The target is the GFA family protein from *Sapientia aquatica*, and the sequence used here may be only one domain of it: MSAPTAMTPANLLRGGCYCGAVRYQTDGVASHITNCHCTICRRTTGAPFVGWFSVPVERFVFTQGVPTFYHSTPDGRRSFCSTCGTQITFNHGNDPELIDITICSLDDPEHFAPESHIHVSTKLKWVHLHDDQPSYLNAREDG
The binder is a nanobody, numbered sequentially along the chain shown rather than by an antibody scheme, and the starting sequence is: DVQLQASGGGSVQAGGSLRLSCVASQNLSGFHYVGWYRQVPGSQRERVALITFGFTSYAGSVEGRFTISRDNAKNSIYLQMNNLKPEDSAVYYCRAIKFGDYWGQGTQVTVSS

Modelled complex:
């Protein structure tokens, strides 16, 4: 077996689903650290919004198990654990070189604090934001 | 241990076509990242075409001329190269990622004007 992708120990992050069946790791430079209020994120998780971060897809690997993929739109692919339901990743056809990872699937979810809110056009009115983060009605221009 | 073997390179005149193949030593189902890269001596290896989680992407210089595909039943990754130009001359490498990062040994493509 070849060694895993050459990841540096100082930048290595690990995560996975609640039950442990699906695990991943990444040492990619994170971007797009954000809270998404879109209706698909809300309905696929049952949460009022979902925290995400993005890394280059070549710096992400599943280290244990195989998630189930759901094609939420023609251009959207979401992965989740079929045993416990944890949502793990999202890929979009317009950004095929990036993979989005749920912040709360990290072993240390405090590692990233979201820096923005996106899709606030569908934010639930009973969710009250008291952070000073930028809000975008839809996706950010820079992705 | 997964081994990738690239083939299908050769010499062709500008405007011609080639089809590169990359055969894996074991099943490629579950590999969510497969791709082709190329390298000219003295330059860094550049991305040519990817399939990542079912999405394809291409370098701008080859878009519309090259097509990446995969056949999981044959454990193979393909690159169909049409309307070849001299600047497409390079060693082409296939790549696959799952629990490890695997590279083929490369196949030479030479396009003469």
């Amino acid at each position: 077996m070849s060694a895993p992708t050459a990841m540096t120990p100082a930048n290595l992050l690990r995560g996975g689903c609640y039950c442990g069946a699906v695990r991943y790791q990444t040492d990619g430079v994170a971007s797009h650290i954000t809270n998404c209020h879109c209706t698909i994120c809300r309905r696929t998780t049952g949460a009022p919004f979902v925290g995400w971060f993005s890394v280059p897809v070549e710096r992400f690997v599943f280290t244990q198990g195989v998630p189930t993929f759901y094609h939420s739109t023609p251009d959207g692919r979401r992965s989740f654990c079929s045993t416990c339901g944890t949502q793990i990743t999202f890929n979009h056809g317009n950004d095929p070189e990036l993979i989005d990872i749920t912040i709360c699937s990290l072993d240390d979810p405090e590692h990233f604090a979201p820096e923005s809110h996106i899709h606030v056009s569908t934010k639930l009115k009973w969710v009250h934001l008291h952070d000073d983060q930028p809000s975008y009605l839809n996706a950010r221009e820079d992705g | 241990d997964v081994q990738l073997q690239a083939s299908g390179g050769g010499s062709v005149q500008a405007g011609g076509s080639l089809r590169l193949s990359c055969v894996a030593s074991q099943n490629l189902s579950g590999f969510h990242y497969v791709g082709w890269y190329r390298q000219v001596p003295g330059s860094q290896r550049e991305r040519v075409a990817l399939i990542t989680f079912g999405f394809t992407s291409y370098a701008g210089s080859v878009e519309g001329r090259f097509t990446i595909s995969r056949d999981n039943a044959k454990n193979s990754i393909y690159l169909q190269m049409n309307n070849l130009k001299p600047e497409d001359s390079a060693v082409y490498y296939c790549r696959a990622i799952k629990f490890g990062d695997y590279w083929g040994q490369g196949t030479q493509v030479t396009v003469s004007s």
The structures and binding outcomes discussed here all come from computational prediction; none has been measured.

The starting design is the first baseline, and the first mutation is K98L, in CDR3. Lys98 only grazes the target's Val61, so a long, charged side chain sits near a hydrophobic residue and makes little of it. The K98L mutant is predicted to stabilize the complex, and it becomes the new baseline. Leu98 itself still makes only light contact, now with Val61 and Phe62. Its neighbors change more: the binder's Ile97 reaches Val61, while Phe99 lies against Gly65 and forms a backbone-to-backbone hydrogen bond with Phe62. A likely reason is that leucine, unlike lysine, has no charge to keep hydrated beside this greasy patch.

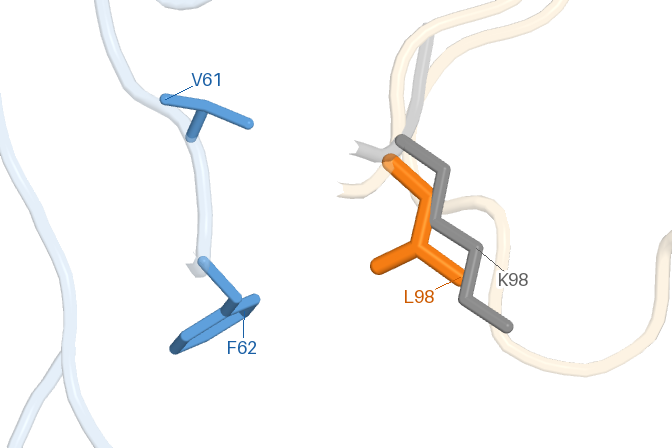
Close-up of K98L with the target's Val61 and Phe62; the old side chain is gray, the new one orange and the target's residues blue. Each close-up shows one of several predicted models, with close polar atoms joined by dashes; the discussion ignores those that don't recur across predictions.

The next mutant, Y33R/F55L, changes two CDR loops at once. Tyr33, in CDR1, rests against the target's Val57 and Glu58. Phe55, in CDR2, is surrounded by Asp75, Arg77, Asn91, His92 and Gly93. Predicted affinity is far lower, and the baseline stays. The model no longer places the binder with confidence, so there are no new contacts to interpret. Arginine might be expected to suit Glu58, but any such attraction does not rescue the pair. Leucine is smaller than phenylalanine and has no ring, which may leave the Phe55 site poorly filled, though the two mutations cannot be separated here.

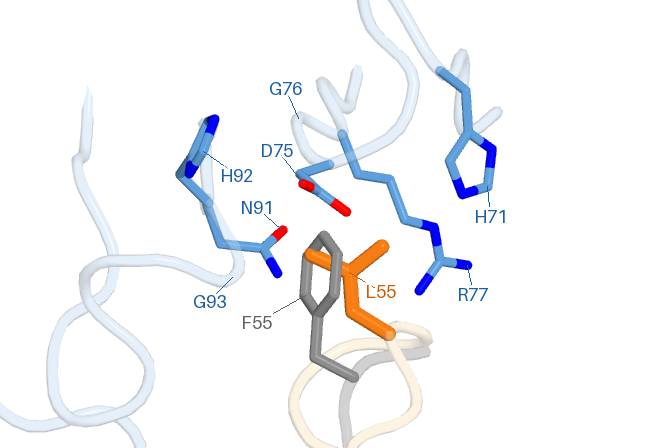
Close-up of F55L with the target's Asp75, Arg77, Asn91, His92 and Gly93 among the residues drawn.

F53L/D101T pairs a CDR2 mutation with one in CDR3. Phe53 is in contact with five target residues: Val57, Phe62, Phe69, Asn91 and Ile99. Asp101 has no steady contact. This mutant is predicted to destabilize the complex severely, so it is not carried forward. The pose shifts, and Leu53 keeps only Phe69. Thr101 does gain a hydrogen bond to Glu58, but Tyr33 loses its contact with Glu58, and Thr52 loses both Val57 and its hydrogen bond to the backbone of Pro96. The smaller, ringless leucine probably cannot cover what phenylalanine covered, although D101T may contribute to the loss.

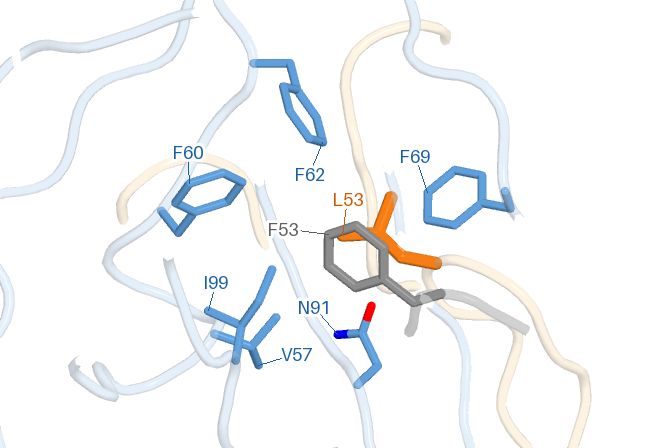
Close-up of F53L with the target's Val57, Phe62, Phe69, Asn91 and Ile99 among the residues drawn.

S57V/R95Y again joins CDR2 to CDR3. Ser57 sits against the target's Pro96, and Arg95 lies close to Glu58 without touching it firmly. Predicted affinity is essentially unchanged, and the baseline is kept. Val57 touches both Pro96 and Glu97. Tyr95 turns to Pro4, near the start of the target chain, where the binder's Tyr37 also meets Ala3 and Pro4 and Arg47 meets Met1. Against these gains, Thr52 loses its hydrogen bond to the backbone of Pro96. Gains and losses may roughly cancel, but the pair cannot show whether each mutation is neutral alone.

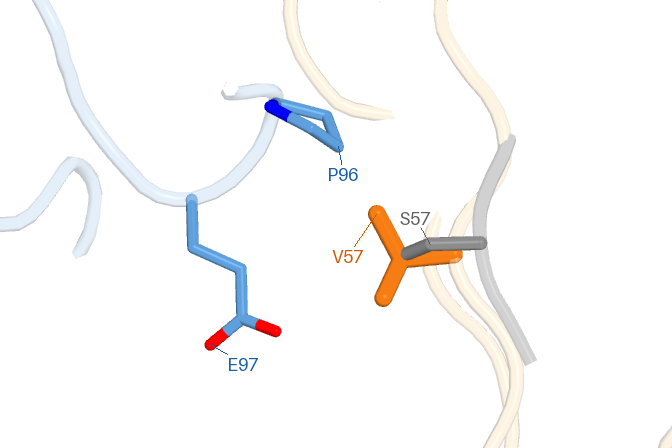
Close-up of S57V with the target's Pro96 and Glu97.

F99I is a single mutation, so its effect can be read directly. Phe99, in CDR3, lies along a stretch of target from Phe62 through Thr63 and Gln64 to Gly65, and its backbone hydrogen-bonds with that of Phe62. The mutant is predicted to destabilize the complex, and the baseline stands. Ile99 keeps Gly65 and adds Val66, but loses the rest of the stretch along with the backbone hydrogen bond. Phe53 also lets go of Val57 and Phe62, while Arg95 gains a hydrogen bond to the backbone of Glu58. Isoleucine is just as hydrophobic as this site seems to require, but it is smaller and lacks the flat ring, which probably explains the reduced coverage.

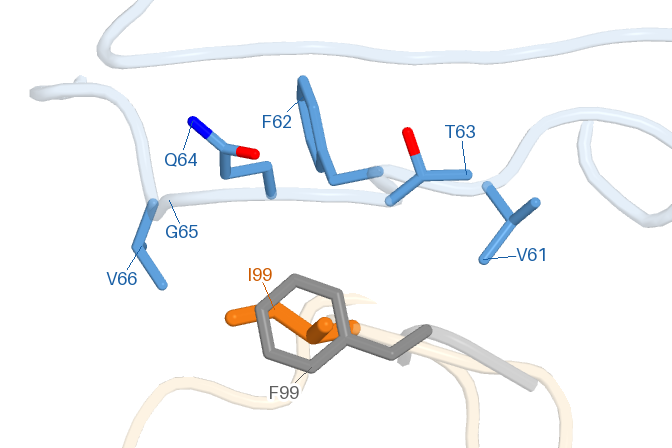
Close-up of F99I with the target's Phe62, Thr63, Gln64, Gly65 and Val66 among the residues drawn.

F53Y/F55Y keeps both CDR2 rings and adds a hydroxyl group to each. In the baseline, Phe53 touches Val57, Phe62, Phe69, Asn91 and Ile99, while Phe55 touches Asp75, Arg77, Asn91, His92 and Gly93. Predicted affinity is far lower, and the mutant is set aside. Tyr53 retains only Phe69. Tyr55 keeps Asp75, His92 and Gly93 and gains a hydrogen bond to the backbone of Asp75. Elsewhere, Arg47 forms a salt bridge with Glu58 and Ser57 a hydrogen bond with Glu97, yet Phe99 loses its backbone hydrogen bond with Phe62. One plausible reading is that a polar hydroxyl is unwelcome among the hydrophobic residues around position 53; the share owed to position 55 remains unknown.

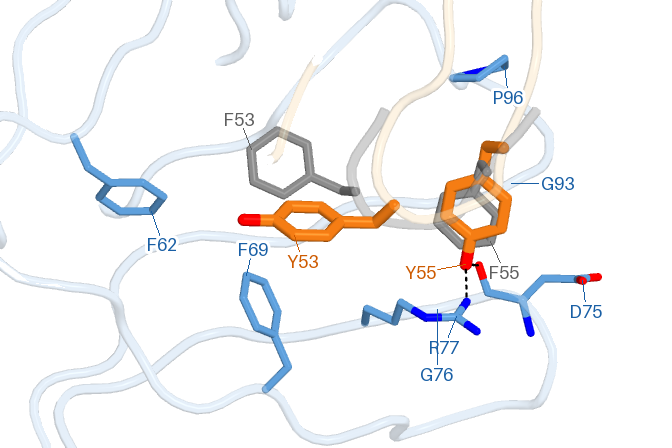
Close-up of F55Y and F53Y with the target's Phe62, Phe69, Asp75, Arg77 and Gly93 among the residues drawn.

T52V is another single mutation in CDR2. Thr52 touches the target's Val57, and its side chain hydrogen-bonds to the backbone of Pro96. The mutant is predicted to destabilize the complex, so threonine stays in the baseline. Val52 still touches Val57, but valine has no hydroxyl and the hydrogen bond to Pro96 is gone. The backbone hydrogen bond between Phe99 and Phe62 disappears too. Tyr37 gains a hydrogen bond to Glu58 and Leu98 a contact with Val66, apparently not enough to compensate. In this background, the lost hydrogen bonds are the likeliest cause.

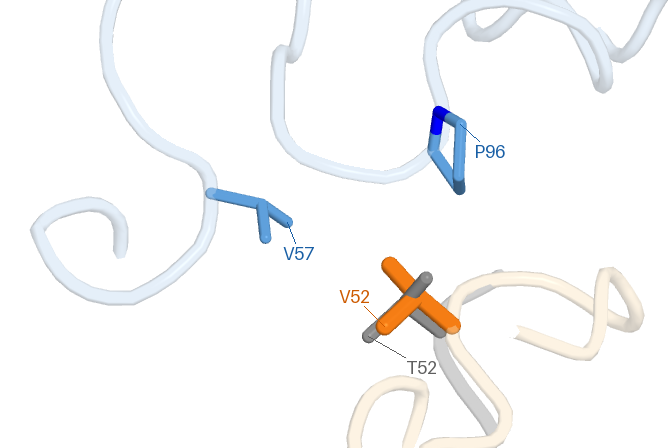
Close-up of T52V with the target's Val57 and Pro96.

L28I/G30N moves to CDR1, where neither Leu28 nor Gly30 has a steady contact with the target. Predicted affinity is higher, and both mutations enter the baseline. Asn30 now touches Val66, while Ile28 still touches nothing. Ile97 even loses its contact with Glu58. The new side chain at position 30 may help simply by covering some of Val66, but one added contact against one lost is a thin explanation, and the pair does not reveal which mutation matters.

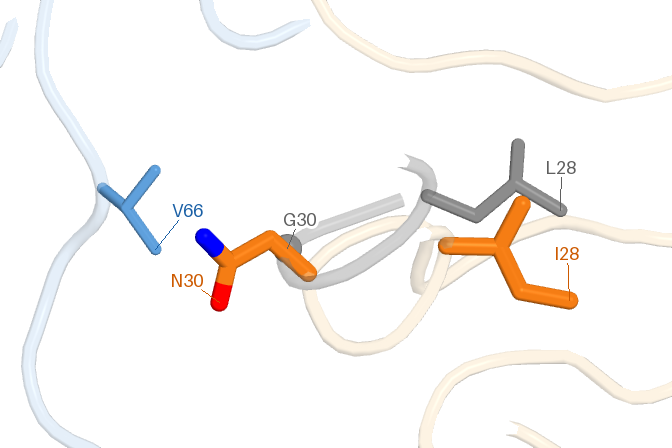
Close-up of G30N and L28I with the target's Val66.

In Y33E/L98F, Tyr33 of CDR1 starts out against Val57 and Glu58, and Leu98 of CDR3 makes light contact with Val61. The mutant is predicted to destabilize the complex strongly, and the baseline is unchanged. With no reliable placement of the binder, new contacts cannot be read. Glu33 would bring a negative charge close to the target's negatively charged Glu58, so repulsion is a reasonable suspect. The larger ring of Phe98 could also contribute.

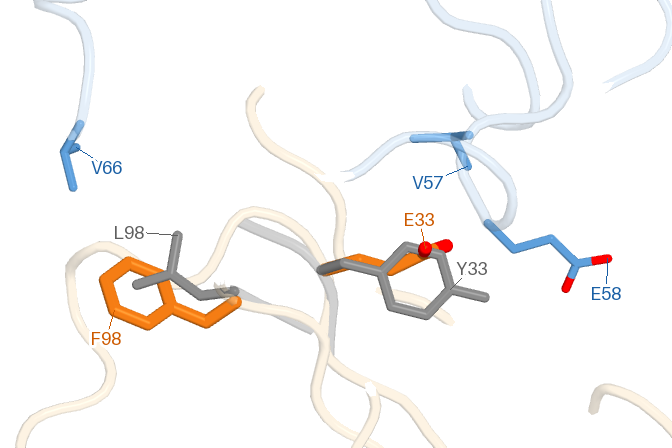
Close-up of Y33E and L98F, with the variant laid onto the earlier design's pose, and the target's Val57, Glu58 and Val66.

S57H/F99W enlarges one side chain in CDR2 and one in CDR3. Ser57 sits against Pro96; Phe99 covers Phe62 to Gly65 and shares a backbone hydrogen bond with Phe62. Predicted affinity is far lower, and neither mutation is kept. Yet several new contacts look favorable. His57 stays on Pro96 and hydrogen-bonds to Glu97, and Trp99 holds Phe62 and Thr63 while hydrogen-bonding to the backbone of Gly65. Ile97 regains Glu58, and His32 exchanges Phe69 for Phe62. The backbone hydrogen bond at Phe62 is lost, but the contacts do not account for so large a drop.

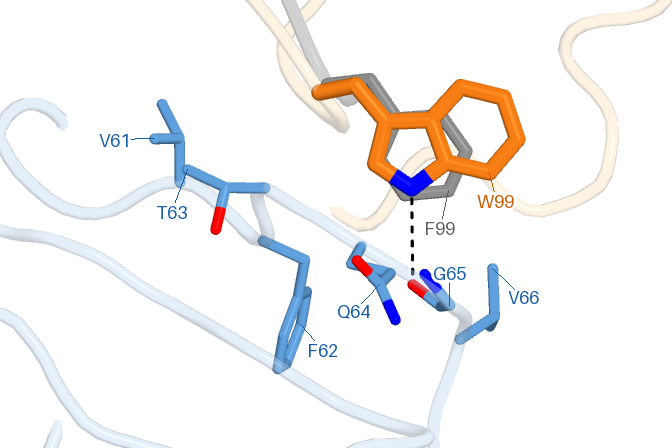
Close-up of F99W with the target's Phe62, Thr63, Gln64 and Gly65 among the residues drawn.

F55L/F99V shrinks two aromatic side chains together. Phe55 contacts Asp75, Arg77, Asn91, His92 and Gly93, and Phe99 contacts the Phe62 to Gly65 stretch. This mutant is predicted to destabilize the complex greatly, leaving the baseline as it was. Its binding pose is too uncertain to yield contacts. Losing two large rings at once probably removes much of the hydrophobic cover, but the result cannot be divided between them.

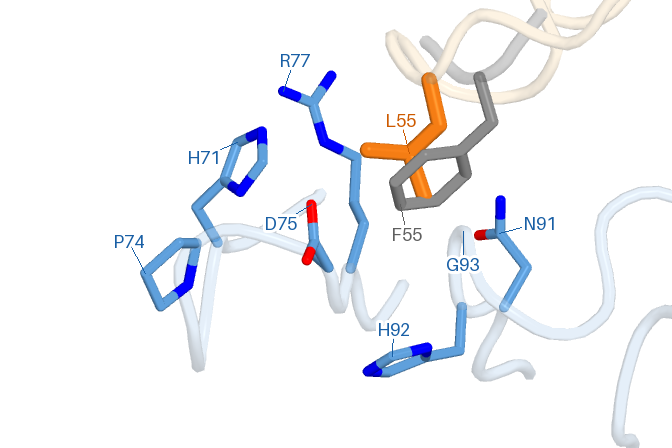
Close-up of F55L with the target's Asp75, Arg77, Asn91, His92 and Gly93 among the residues drawn.

Y33A/T52V brings valine back to position 52, this time beside a change in CDR1. Tyr33 touches Val57 and Glu58. Thr52 touches Val57 and hydrogen-bonds to the backbone of Pro96. The double mutant is predicted to stabilize the complex, and it becomes the baseline. The pose shifts: Ala33 has no steady contact, Val52 now lies on Pro96, Tyr37 reaches Glu58, Phe53 reaches Arg77 and Phe55 reaches Pro96. In exchange, Asn30 loses Val66, and Phe53 loses Val57 and Phe62. Removing the bulky tyrosine may let the binder settle differently, so that valine's lost hydrogen bond matters less than it does in T52V alone. Y33A is never tested separately, so its own effect is unknown.

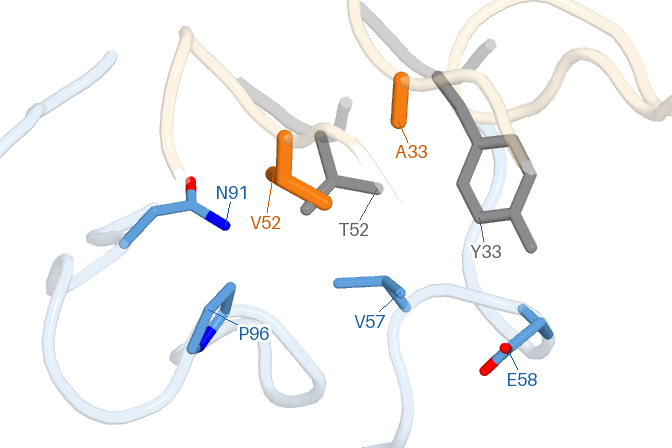
Close-up of T52V and Y33A with the target's Val57, Glu58, Asn91 and Pro96.

S57R/F99L is built on this shifted pose. Ser57 now touches Pro96 and Glu97 and hydrogen-bonds to Glu97, while Phe99 sits among Phe62, Val66, Pro67 and Phe69. Predicted affinity is lower, and the baseline holds. The pose moves again. Arg57 keeps Pro96 and Glu97 but shows no salt bridge, despite the opposite charge of Glu97. Leu99 touches Phe62, Thr63, Gln64 and Val66, losing Pro67 and Phe69. His32 gains contact with Phe60 and a hydrogen bond to its backbone, and Arg95 gains one to the backbone of Glu58, but Phe55 loses Arg77 and Ile97 loses Val57. Leucine's smaller, ringless side chain may fill the site less well, though S57R could share the blame.

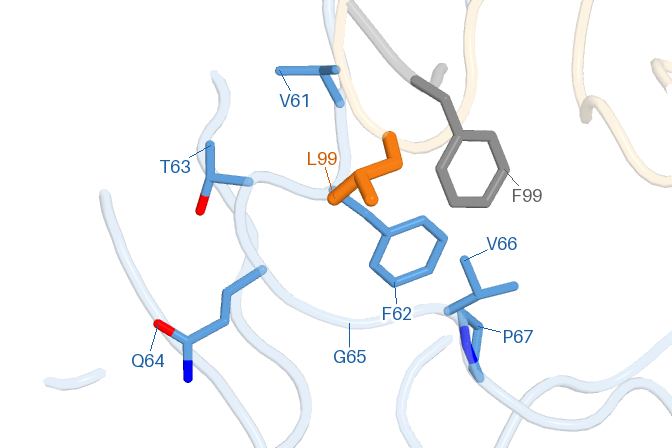
Close-up of F99L with the target's Phe62, Thr63, Gln64, Val66 and Pro67 among the residues drawn.

R95P/D101G affects two CDR3 residues that meet the target's Thr5; Arg95 also touches Glu58. The mutant is predicted to destabilize the complex and is not adopted. Neither Pro95 nor Gly101 makes a steady contact. Leu98 gains Phe60, but Phe55 loses Arg77 and Ile97 loses Glu58. The simplest inference is that two shorter side chains give up contacts that nothing nearby replaces. Which loss costs more is unresolved.

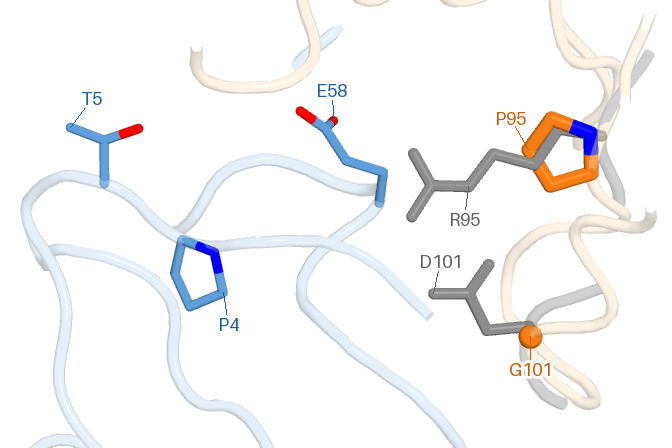
Close-up of R95P and D101G with the target's Pro4, Thr5 and Glu58.

F53W tests position 53 alone. In the current pose, Phe53 touches Phe69, Arg77 and Asn91. The mutant is predicted to destabilize the complex strongly, and phenylalanine remains. No trustworthy pose emerges to show where Trp53 would go. Tryptophan is aromatic and hydrophobic, so its greater size is the likeliest problem.

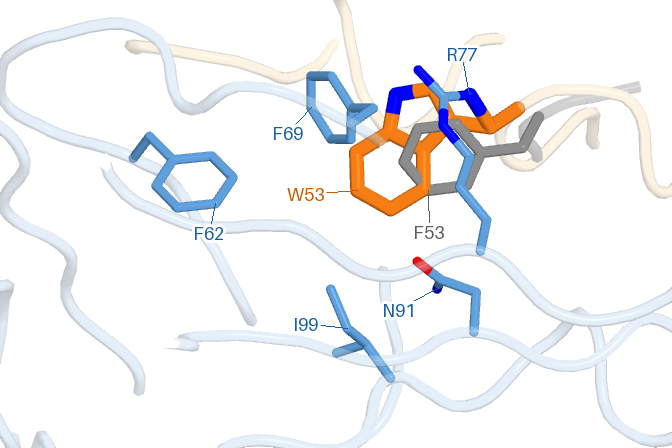
Close-up of F53W with the target's Phe62, Phe69, Arg77, Asn91 and Ile99.

The best design overall is therefore the Y33A/T52V baseline, which carries K98L, L28I, G30N, Y33A and T52V. Its predicted affinity is far higher than that of the starting design, and its interface is modelled with confidence. Its sequence is: DVQLQASGGGSVQAGGSLRLSCVASQNISNFHAVGWYRQVPGSQRERVALIVFGFTSYAGSVEGRFTISRDNAKNSIYLQMNNLKPEDSAVYYCRAILFGDYWGQGTQVTVSS

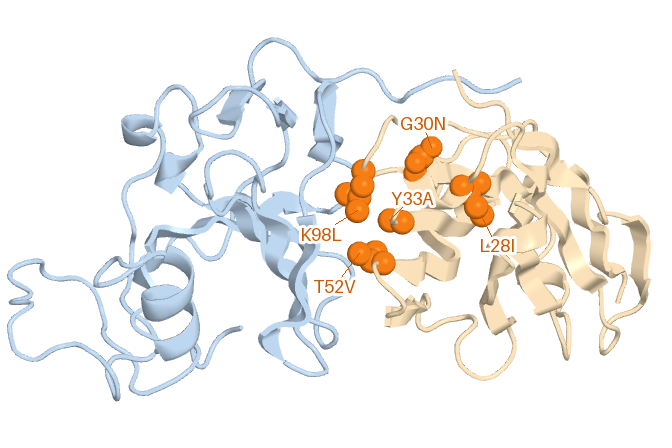
The whole final complex, with the target pale blue, the binder pale orange and the side chains that differ from the start shown as orange spheres.

What the predictions favor for this target is, first, a set of well-fitted phenylalanines. Phe53 meets the target's Phe69, Arg77 and Asn91, and the site appears to want exactly that side chain: tryptophan alone is strongly unfavorable, and leucine and tyrosine fare just as badly in pairs. Phe99 sits among Phe62, Val66, Pro67 and Phe69. Isoleucine alone is worse there, and the pairs containing valine, leucine or tryptophan also lose ground. Phe55, which spans Asp75, Arg77, His92, Gly93 and Pro96, is best left alone too, although leucine and tyrosine are only ever tried there alongside other mutations.

Around these rings, modest side chains seem to suffice. Leucine at position 98 is favored over lysine near Val61 and Phe62. Position 52 depends on its surroundings: valine is worse beside Tyr33 but acceptable with Ala33, where it rests on Pro96. At position 33, small alanine appears in a favorable pair, while arginine and glutamate appear in strongly unfavorable ones. Serine at position 57 serves well, touching Pro96 and hydrogen-bonding to Glu97. Valine there belongs to a neutral pair, and histidine and arginine to unfavorable ones.

The target's acidic residues call for polar or positively charged partners. In the final model, Arg47 forms a salt bridge with Glu58, Tyr37 hydrogen-bonds to the same residue, and Arg95 touches both Glu58 and Thr5. Replacing Arg95 with a side chain that reaches nothing looks unwise, though the evidence comes from a pair, and tyrosine there belongs to a neutral one.

The things to avoid, then, are trimming or enlarging the central rings, adding polarity at Phe53, and placing a negative charge near Glu58. An added hydrogen bond is also no guarantee: several mutants gain one and are still predicted to bind less well.